# Fitting a minibinder to an HTH hxlR-type domain

The site on this target, an HTH hxlR-type domain-containing protein, poses a problem of mixed chemistry. A short helix presents glycine, valine and phenylalanine, while arginines, a lysine and glutamates lie on either side. A binder has to cover the nonpolar patch while accommodating charges of both signs.

Target sequence: MSRKLIHNPNHCPMIHATNIIGNKWAPIIIYVLEERKLRFGQLVVFVEGISRKVLTEQLKELEQKKVVKRESFAEVPPRVEYSLTEWGKELLPILSQLCTWGAGISIDSDDEKNITIQKRV

Starting minibinder, 73 residues: SNKVYTPAEQEALERLGDALDELMAIDGDERPASVRARSRSIALRALQLAHNGDLAQIREARRMVLDAIPEVV

Structure prediction before any mutation:
């Protein structure tokens, strides 16, 4: 089966997708969130190896791109929760297939300890 | 893998979340990597204990996190 030709790369929907998931952390954060609501502290712990600064930047970008939803509750101290939007959830089966494909790649095992896509904790 | 938590367990999970937020708020990127790794290790073990846990396990997880927060001098 031949691949489709990209008629105009600047308007290709693939570019829109890679702008969202074409970096190290965004797909991992989306996969960890799944169908649940998580606090910032939980995300720092669940996304192994991520710094607080990087997680903050990634969540802000994902929120601006309408993939992640941030909810703030008036409590003392304030509670903030992150979850996928309905549009963001559509990425989950795609990322699951990408993870399955990636698992077929043979690499030095030590790299796996620093960064993992974890569906469950 | 996802149990249905009782209302008491759900409340305890919220209190664990509060403690985790407090611990991670003081675990700034400017701190030595070894100190940050220790805090994150304790937090991970607490979350593992609380996952599909009963009330006692969730409360113990919260105590583990709180014990990791340095005292105010």
């Amino acid at each position: 089966m031949s691949r489709k030709l990209i008629h105009n790369p600047n308007h290709c929907p693939m570019i829109h997708a890679t702008n969202i998931i074409g970096n190290k952390w965004a797909p991992i954060i989306i996969y960890v969130l799944e169908e649940r609501k998580l606090r910032f502290g939980q995300l720092v712990v669940f996304v192994e190896g991520i710094s607080r600064k990087v997680l903050t930047e990634q969540l802000k970008e994902l929120e601006q791109k309408k993939v992640v939803k941030r909810e703030s509750f008036a409590e003392v101290p304030p509670r903030v929760e992150y979850s996928l939007t309905e549009w963001g959830k559509e990425l989950l089966p795609i990322l699951s297939q990408l993870c399955t494909w990636g698992a077929g790649i043979s690499i030095d095992s030590d790299d796996e300890k620093n960064i993992t896509i974890q569906k469950r904790v | 893998s996802n149990k249905v938590y009782t209302p008491a367990e759900q409340e305890a999970l919220e209190r664990l979340g509060d403690a985790l937020d407090e611990l991670m708020a003081i675990d700034g990127d400017e701190r030595p990597a070894s100190v940050r790794a220790r805090s994150r290790s304790i937090a991970l073990r607490a979350l593992q204990l609380a996952h599909n846990g009963d009330l006692a396990q969730i409360r113990e997880a919260r105590r583990m996190v709180l014990d990791a927060i340095p005292e105010v001098v």

All structures and binding outcomes here are computed, and none comes from an experiment. Each candidate makes one mutation in the reference, meaning the best binder design up to that point.

## 1. D27->W

Binder D27, in helix 1, only grazes target R52. Were the binder to take on D27->W, the predicted result would be a large loss of binding. The candidate cannot be placed reliably on the target, so the cause is uncertain, though an indole may be too bulky for this end of the helix.

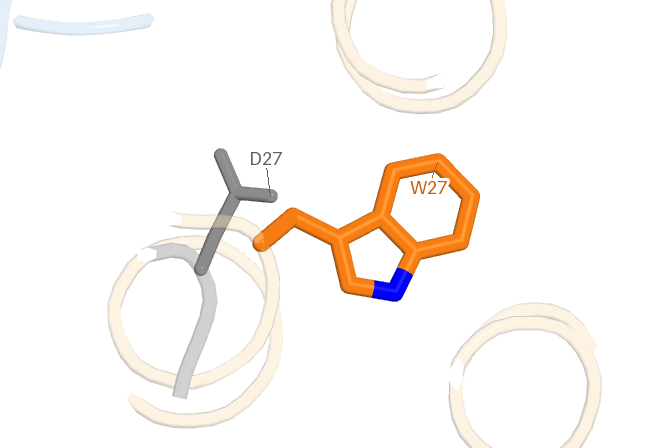
Close-up of D27->W, with the old side chain gray and the new one orange; target residues, blue in these views, are too distant to be drawn here. These views use one predicted model apiece and draw its polar contacts as dashes; the discussion ignores those that don't recur across predictions.

## 2. A25->D

Binder A25, also in helix 1, lies at the fringe of target R52. Carrying A25->D, the modelled complex appears less stable than the reference. No dependable binding geometry emerges. Aspartate favors helices much less than alanine does, which may outweigh any attraction to the arginine.

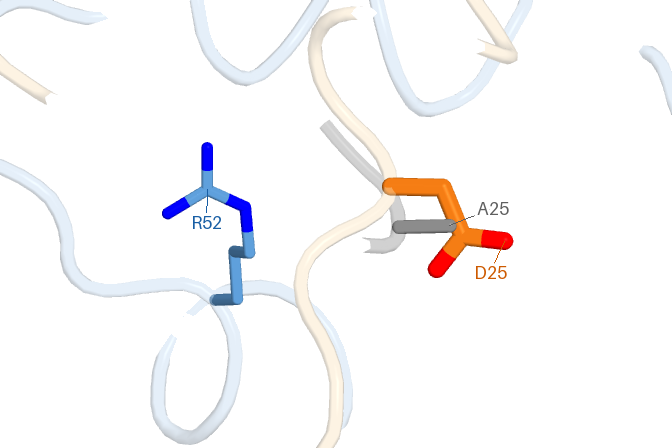
A25->D, shown with target R52.

## 3. D29->S

In the binder's loop, D29 rests against target S51 and R52 and hydrogen-bonds to the backbone of R52 and K53. Should D29->S be adopted, the target is expected to be held more weakly. The candidate's placement is uncertain, but a short, neutral serine probably cannot replace a carboxylate as a partner for those backbone groups.

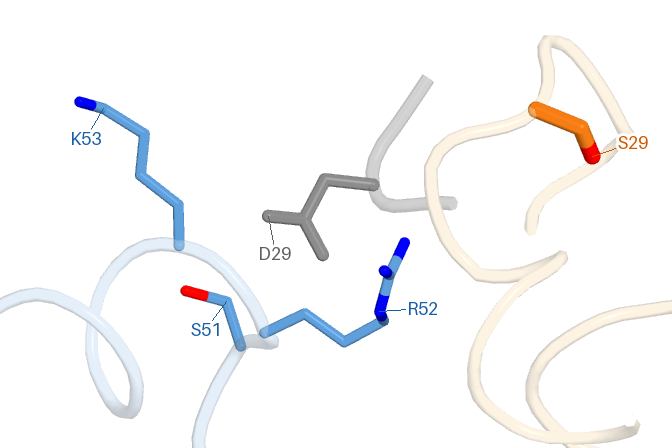
D29->S laid onto the reference pose, with target S51, R52 and K53.

## 4. D27->N

This mutation replaces the acid of binder D27, in marginal contact with target R52, with an amide. After D27->N, the predicted affinity is about the same, and the reference stays.

N27 has no lasting contact. Binder R40 moves its hydrogen bond from the backbone of target I50 to that of V45, and settles against V45 and E48. The charge at binder position 27 seems to contribute little.

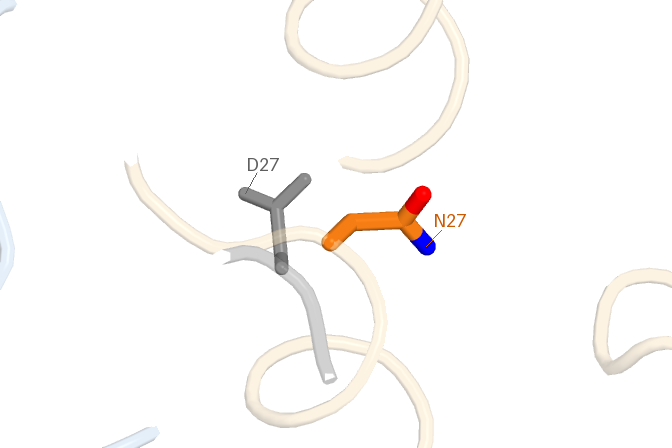
D27->N, with no target residue near enough to be drawn.

## 5. D29->H

An imidazole replaces the carboxylate of binder D29, which meets target S51 and R52 and bonds to the backbone of R52 and K53. As a variant of the reference, D29->H is predicted to be a weaker binder. As with serine, its position on the target is unresolved, suggesting that this site needs something more specific than polarity, probably a compact, negatively charged acceptor.

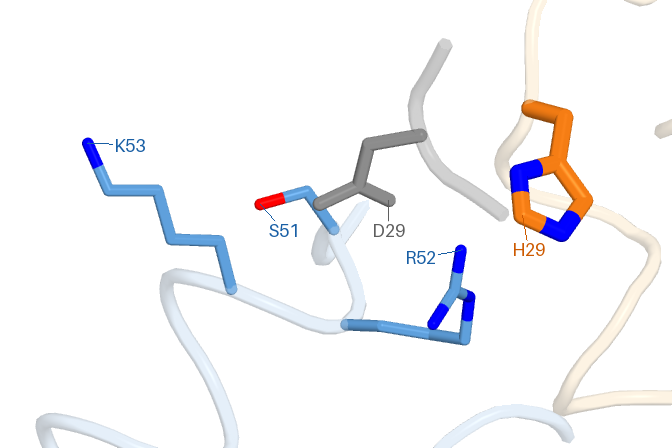
D29->H, shown with target S51, R52 and K53.

## 6. E14->N

Binder E14, in helix 1, forms salt bridges with target R39 and R79, sits near target E81, and hydrogen-bonds through its own backbone to R39. Were the binder to take on E14->N, the result would be a large improvement in predicted binding. This candidate becomes the reference.

N14 keeps the backbone bond and lies against target R79. Binder R15 leaves the vicinity of target R39 and pairs with E75, although it now approaches R79. Binder R40 switches its bond from the backbone of target I50 to that of V45. Relief of the repulsion from target E81, together with the rearranged charges, may more than repay the lost salt bridges.

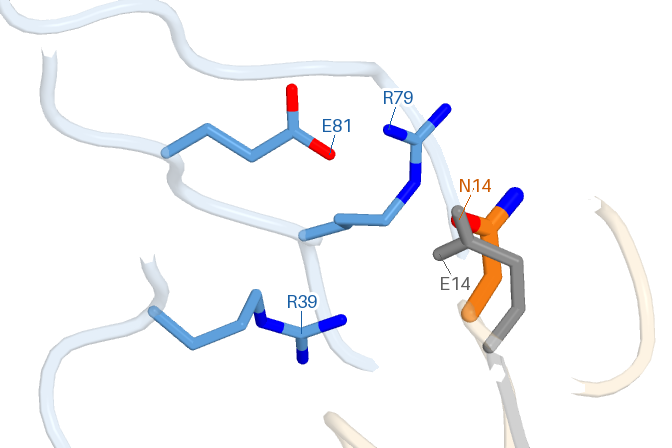
E14->N, shown with target R39, R79 and E81.

## 7. G17->Y

Binder G17, in helix 1, scarcely reaches target R39. Carrying G17->Y, the modelled complex appears about as stable as the reference, so glycine is retained.

Y17 lies against target R39 and Q42. Binder D18 gains contact with target P77, and binder L20 with target G41 and Q42, but binder N14 loses target R79. The gains and losses may cancel.

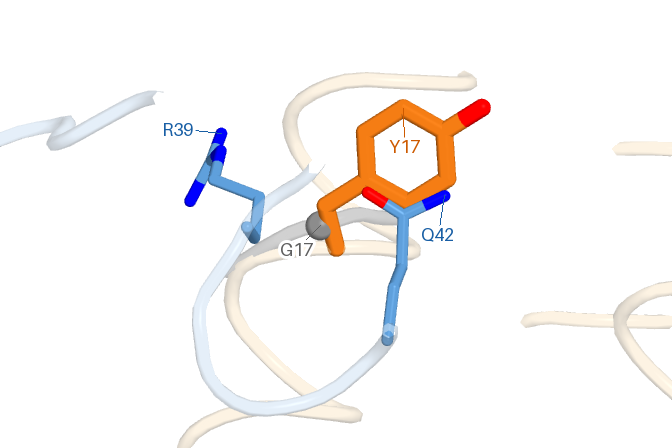
G17->Y, shown with target R39 and Q42.

## 8. R40->L

From helix 2, binder R40 hydrogen-bonds to the backbone of target V45 and leans on V45 and E48. Should R40->L be adopted, the prediction is that the target will be held far more weakly. L40 finds no consistent partner, and the binder sits differently. Leucine lacks arginine's reach and side-chain donors, which probably help to orient helix 2.

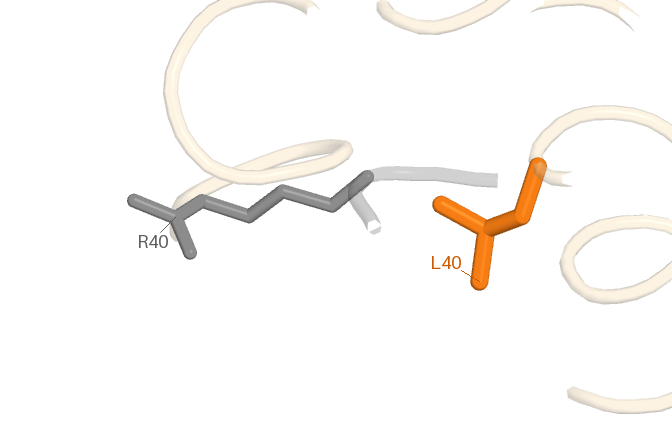
R40->L, with the old binder laid onto the new pose and no target residue close enough to be drawn.

## 9. G17->F

Phenylalanine replaces binder G17, which only brushes target R39. After G17->F, the computed affinity is lower.

Like tyrosine, F17 meets target R39 and Q42, while binder L20 gains contacts and binder N14 loses target R79. Tyrosine's hydroxyl may make a ring more tolerable in these polar surroundings, but the contacts do not clearly explain the difference.

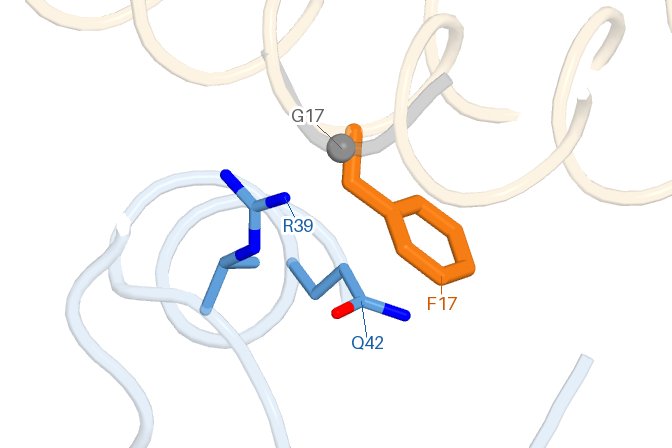
G17->F, shown with target R39 and Q42.

## 10. H51->D

Binder H51, in the loop after helix 2, has no persistent target contact in this reference. The H51->D variant is predicted to be about equally effective as a binder and is not carried forward. D51 is likewise unengaged, which probably explains the indifference.

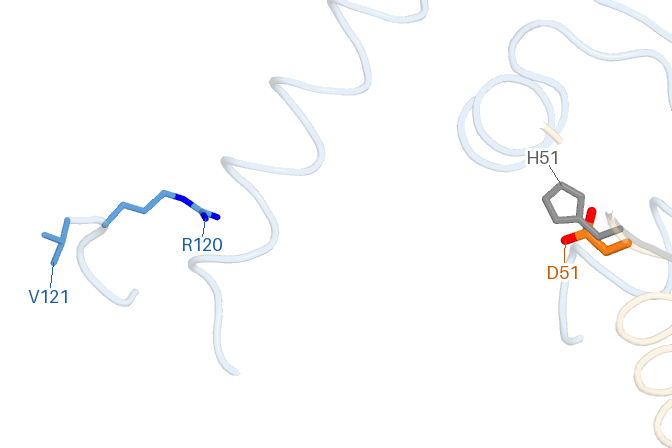
H51->D, shown with target R120 and V121.

## 11. D27->V

Binder D27 still makes only glancing contact with target R52. Were the binder to take on D27->V, the expected result would be improved binding. The mutation joins E14->N in the reference.

V27 itself hardly engages target R52, but binder D29 regains contact with target S51 and R52 and its bond to the R52 backbone. Since asparagine is neutral in effect and tryptophan strongly unfavorable in the starting design, a compact, branched shape may help to position the adjoining loop.

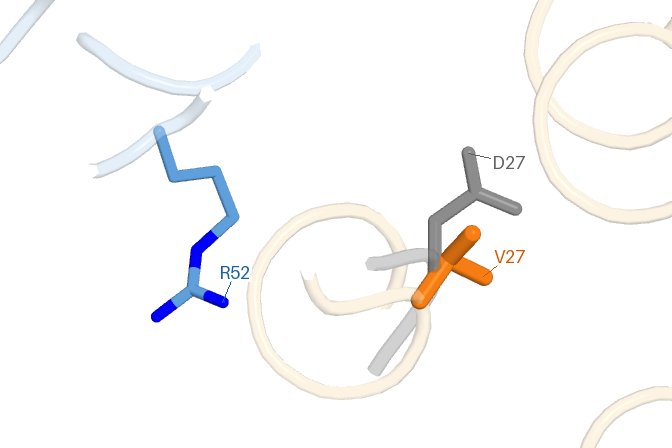
D27->V, shown with target R52.

## 12. R15->M

Binder R15, in helix 1, forms a salt bridge with target E75 while lying near the like charge of target R79. Carrying R15->M, the complex is predicted to be less stable than the reference. M15 makes no sustained contact, although binder L20 gains target G41 and Q42. The salt bridge seems to be worth more than the nearby repulsion costs.

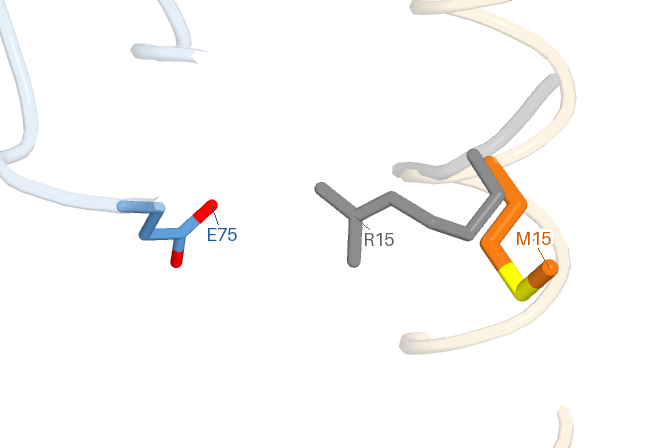
R15->M, shown with target E75.

## 13. D21->L

Binder D21, in helix 1, lies against target R39, forms a salt bridge with it and hydrogen-bonds to the backbone of target G41. Should D21->L be adopted, the target is expected to be held much more weakly. No trustworthy bound arrangement is found. Leucine has a similar shape but can make neither polar interaction, which points to the carboxylate as an anchor.

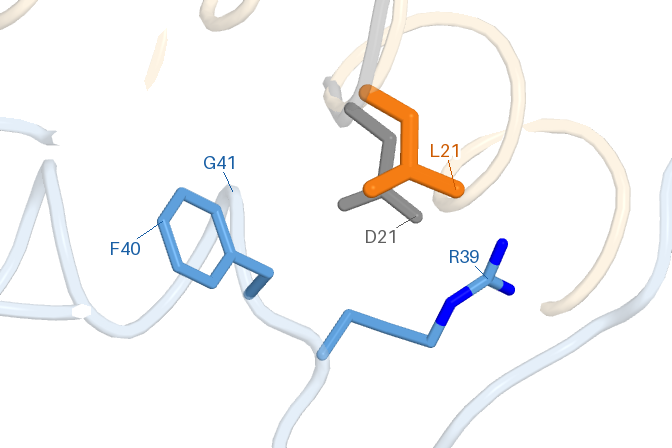
D21->L laid onto the reference pose, with target R39, F40 and G41.

## 14. G17->Y

Binder G17, at the edge of target R39, now becomes tyrosine in a design carrying V27. After G17->Y, the predicted affinity is essentially unchanged, and glycine stays.

Y17 again meets target R39 and Q42, and binder L20 gains target G41, Q42 and V45. However, binder N14 and D21 lose their close packing with target R79 and R39, respectively. The ring appears to trade one set of contacts for another.

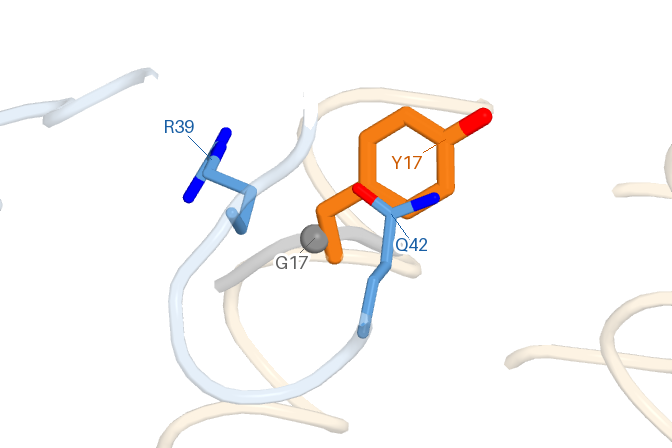
G17->Y, shown with target R39 and Q42.

## 15. L44->Q

Binder L44, in helix 2, covers target V45 and F46. As a variant of the reference, L44->Q is modelled to bind about as well and is not kept. Q44 touches only target V45, while the backbone of binder A25 gains a hydrogen bond to target R52. Glutamine's methylenes may preserve enough of the nonpolar contact.

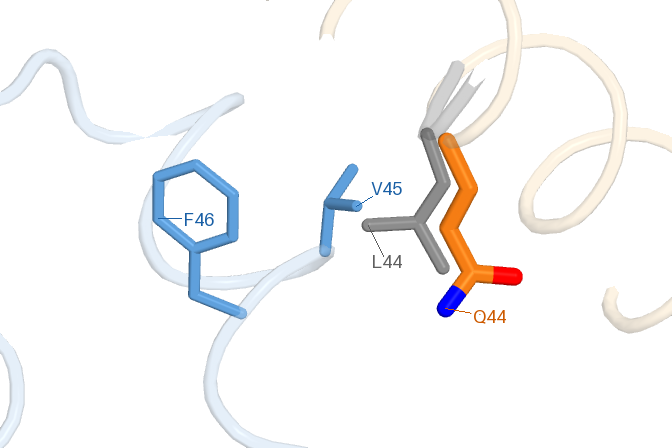
L44->Q, shown with target V45 and F46.

## 16. L20->V

Binder L20, in helix 1, skims target G41 and Q42. Were the binder to take on L20->V, predicted binding would improve. This candidate becomes the reference.

V20 sits against target G41, and binder Q48 gains contact with target V121. Glycine leaves the target's backbone exposed, and a shorter side chain may fit that surface more snugly.

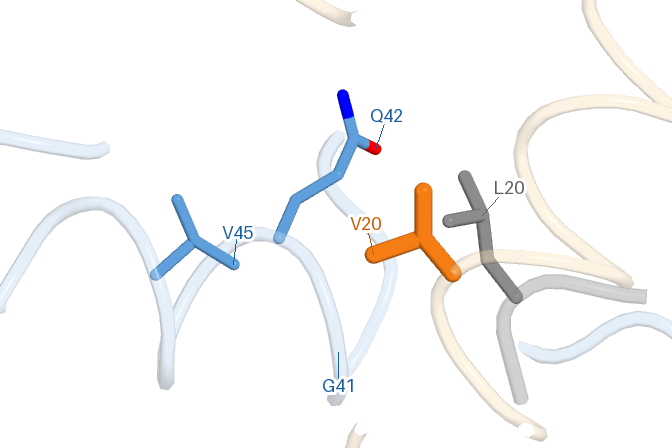
L20->V, shown with target G41, Q42 and V45.

## 17. H51->D

In this reference, binder H51 touches target V121 and hydrogen-bonds to its backbone. Carrying H51->D, the computed complex appears about as stable as the reference, which keeps histidine.

D51 retains the contact but loses the bond. Target R52 gains hydrogen bonds to the backbones of binder M24 and V27 and a salt bridge with binder D29. These may compensate, or the lost bond may matter little.

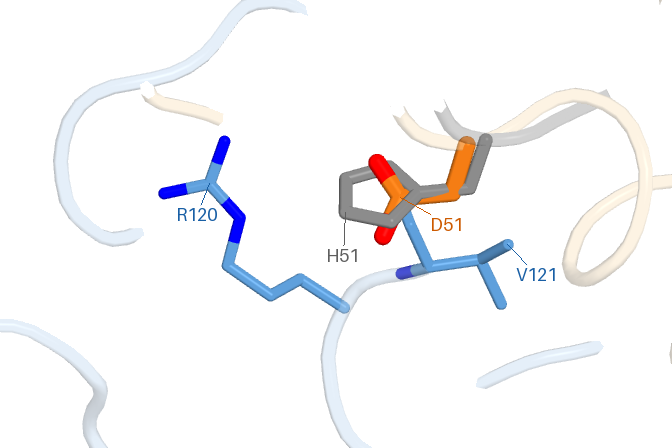
H51->D, shown with target R120 and V121.

## 18. G28->D

Binder G28, in the loop after helix 1, has only a faint contact with target R52. Should G28->D be adopted, the target is predicted to be held about equally tightly, so the reference stands. D28 remains peripheral, while the backbone of binder M24 gains a bond to target R52. The added acid forms no salt bridge, which may be why it brings no benefit.

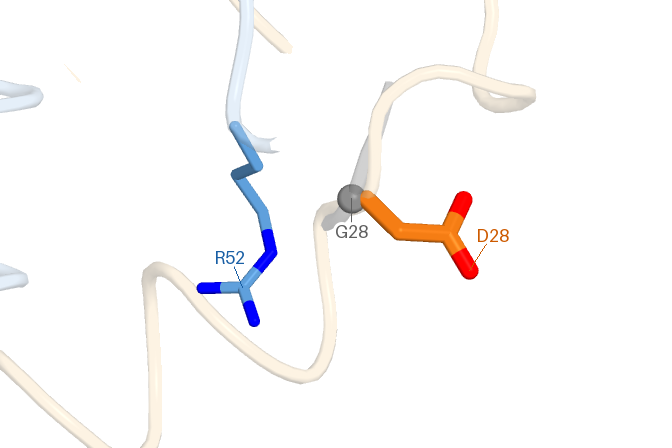
G28->D, shown with target R52.

## What this target wants from a binder

The best design in the series is candidate 16, E14->N/L20->V/D27->V. It is predicted to bind far better than the start, and its interface is modelled with confidence.

Its sequence: SNKVYTPAEQEALNRLGDAVDELMAIVGDERPASVRARSRSIALRALQLAHNGDLAQIREARRMVLDAIPEVV

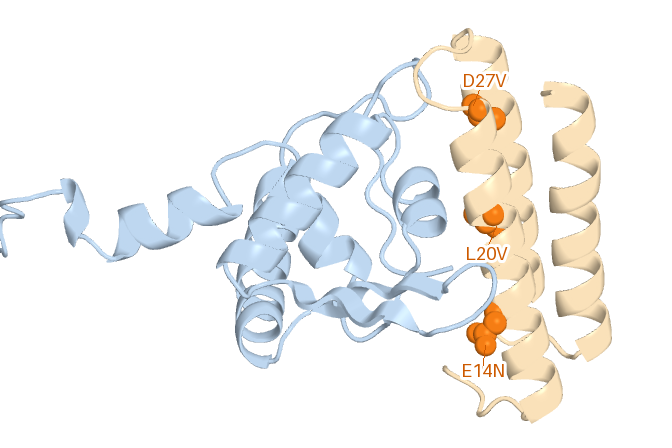
The whole final complex, with the target pale blue, the binder pale orange and the side chains that differ from the start as orange spheres.

The predictions favor polar anchors that reach the target's backbone: binder D21 at target G41, binder D29 at target R52 and K53, and binder R40 at target V45. They also favor pairing binder R15 with target E75. Binder D21 and D18 both form salt bridges with target R39, although D18 is not varied. At binder position 14, near target E81, a neutral amide is preferred to glutamate.

Between the anchors, binder M24, A43, L44 and L47 cover the patch around target V44, V45 and F46. Of these, only L44 is varied, and it tolerates glutamine. Valine is favored at binder position 20, against target G41, and at binder position 27, where its effect seems indirect.

The predictions argue against replacing the binder's anchors or R15, and against tryptophan at 27, aspartate at 25 or phenylalanine at 17. Tyrosine at 17 and aspartate at 28 or 51 bring no expected gain, so an added contact or a nearby opposite charge is not, by itself, a reason to keep a mutation.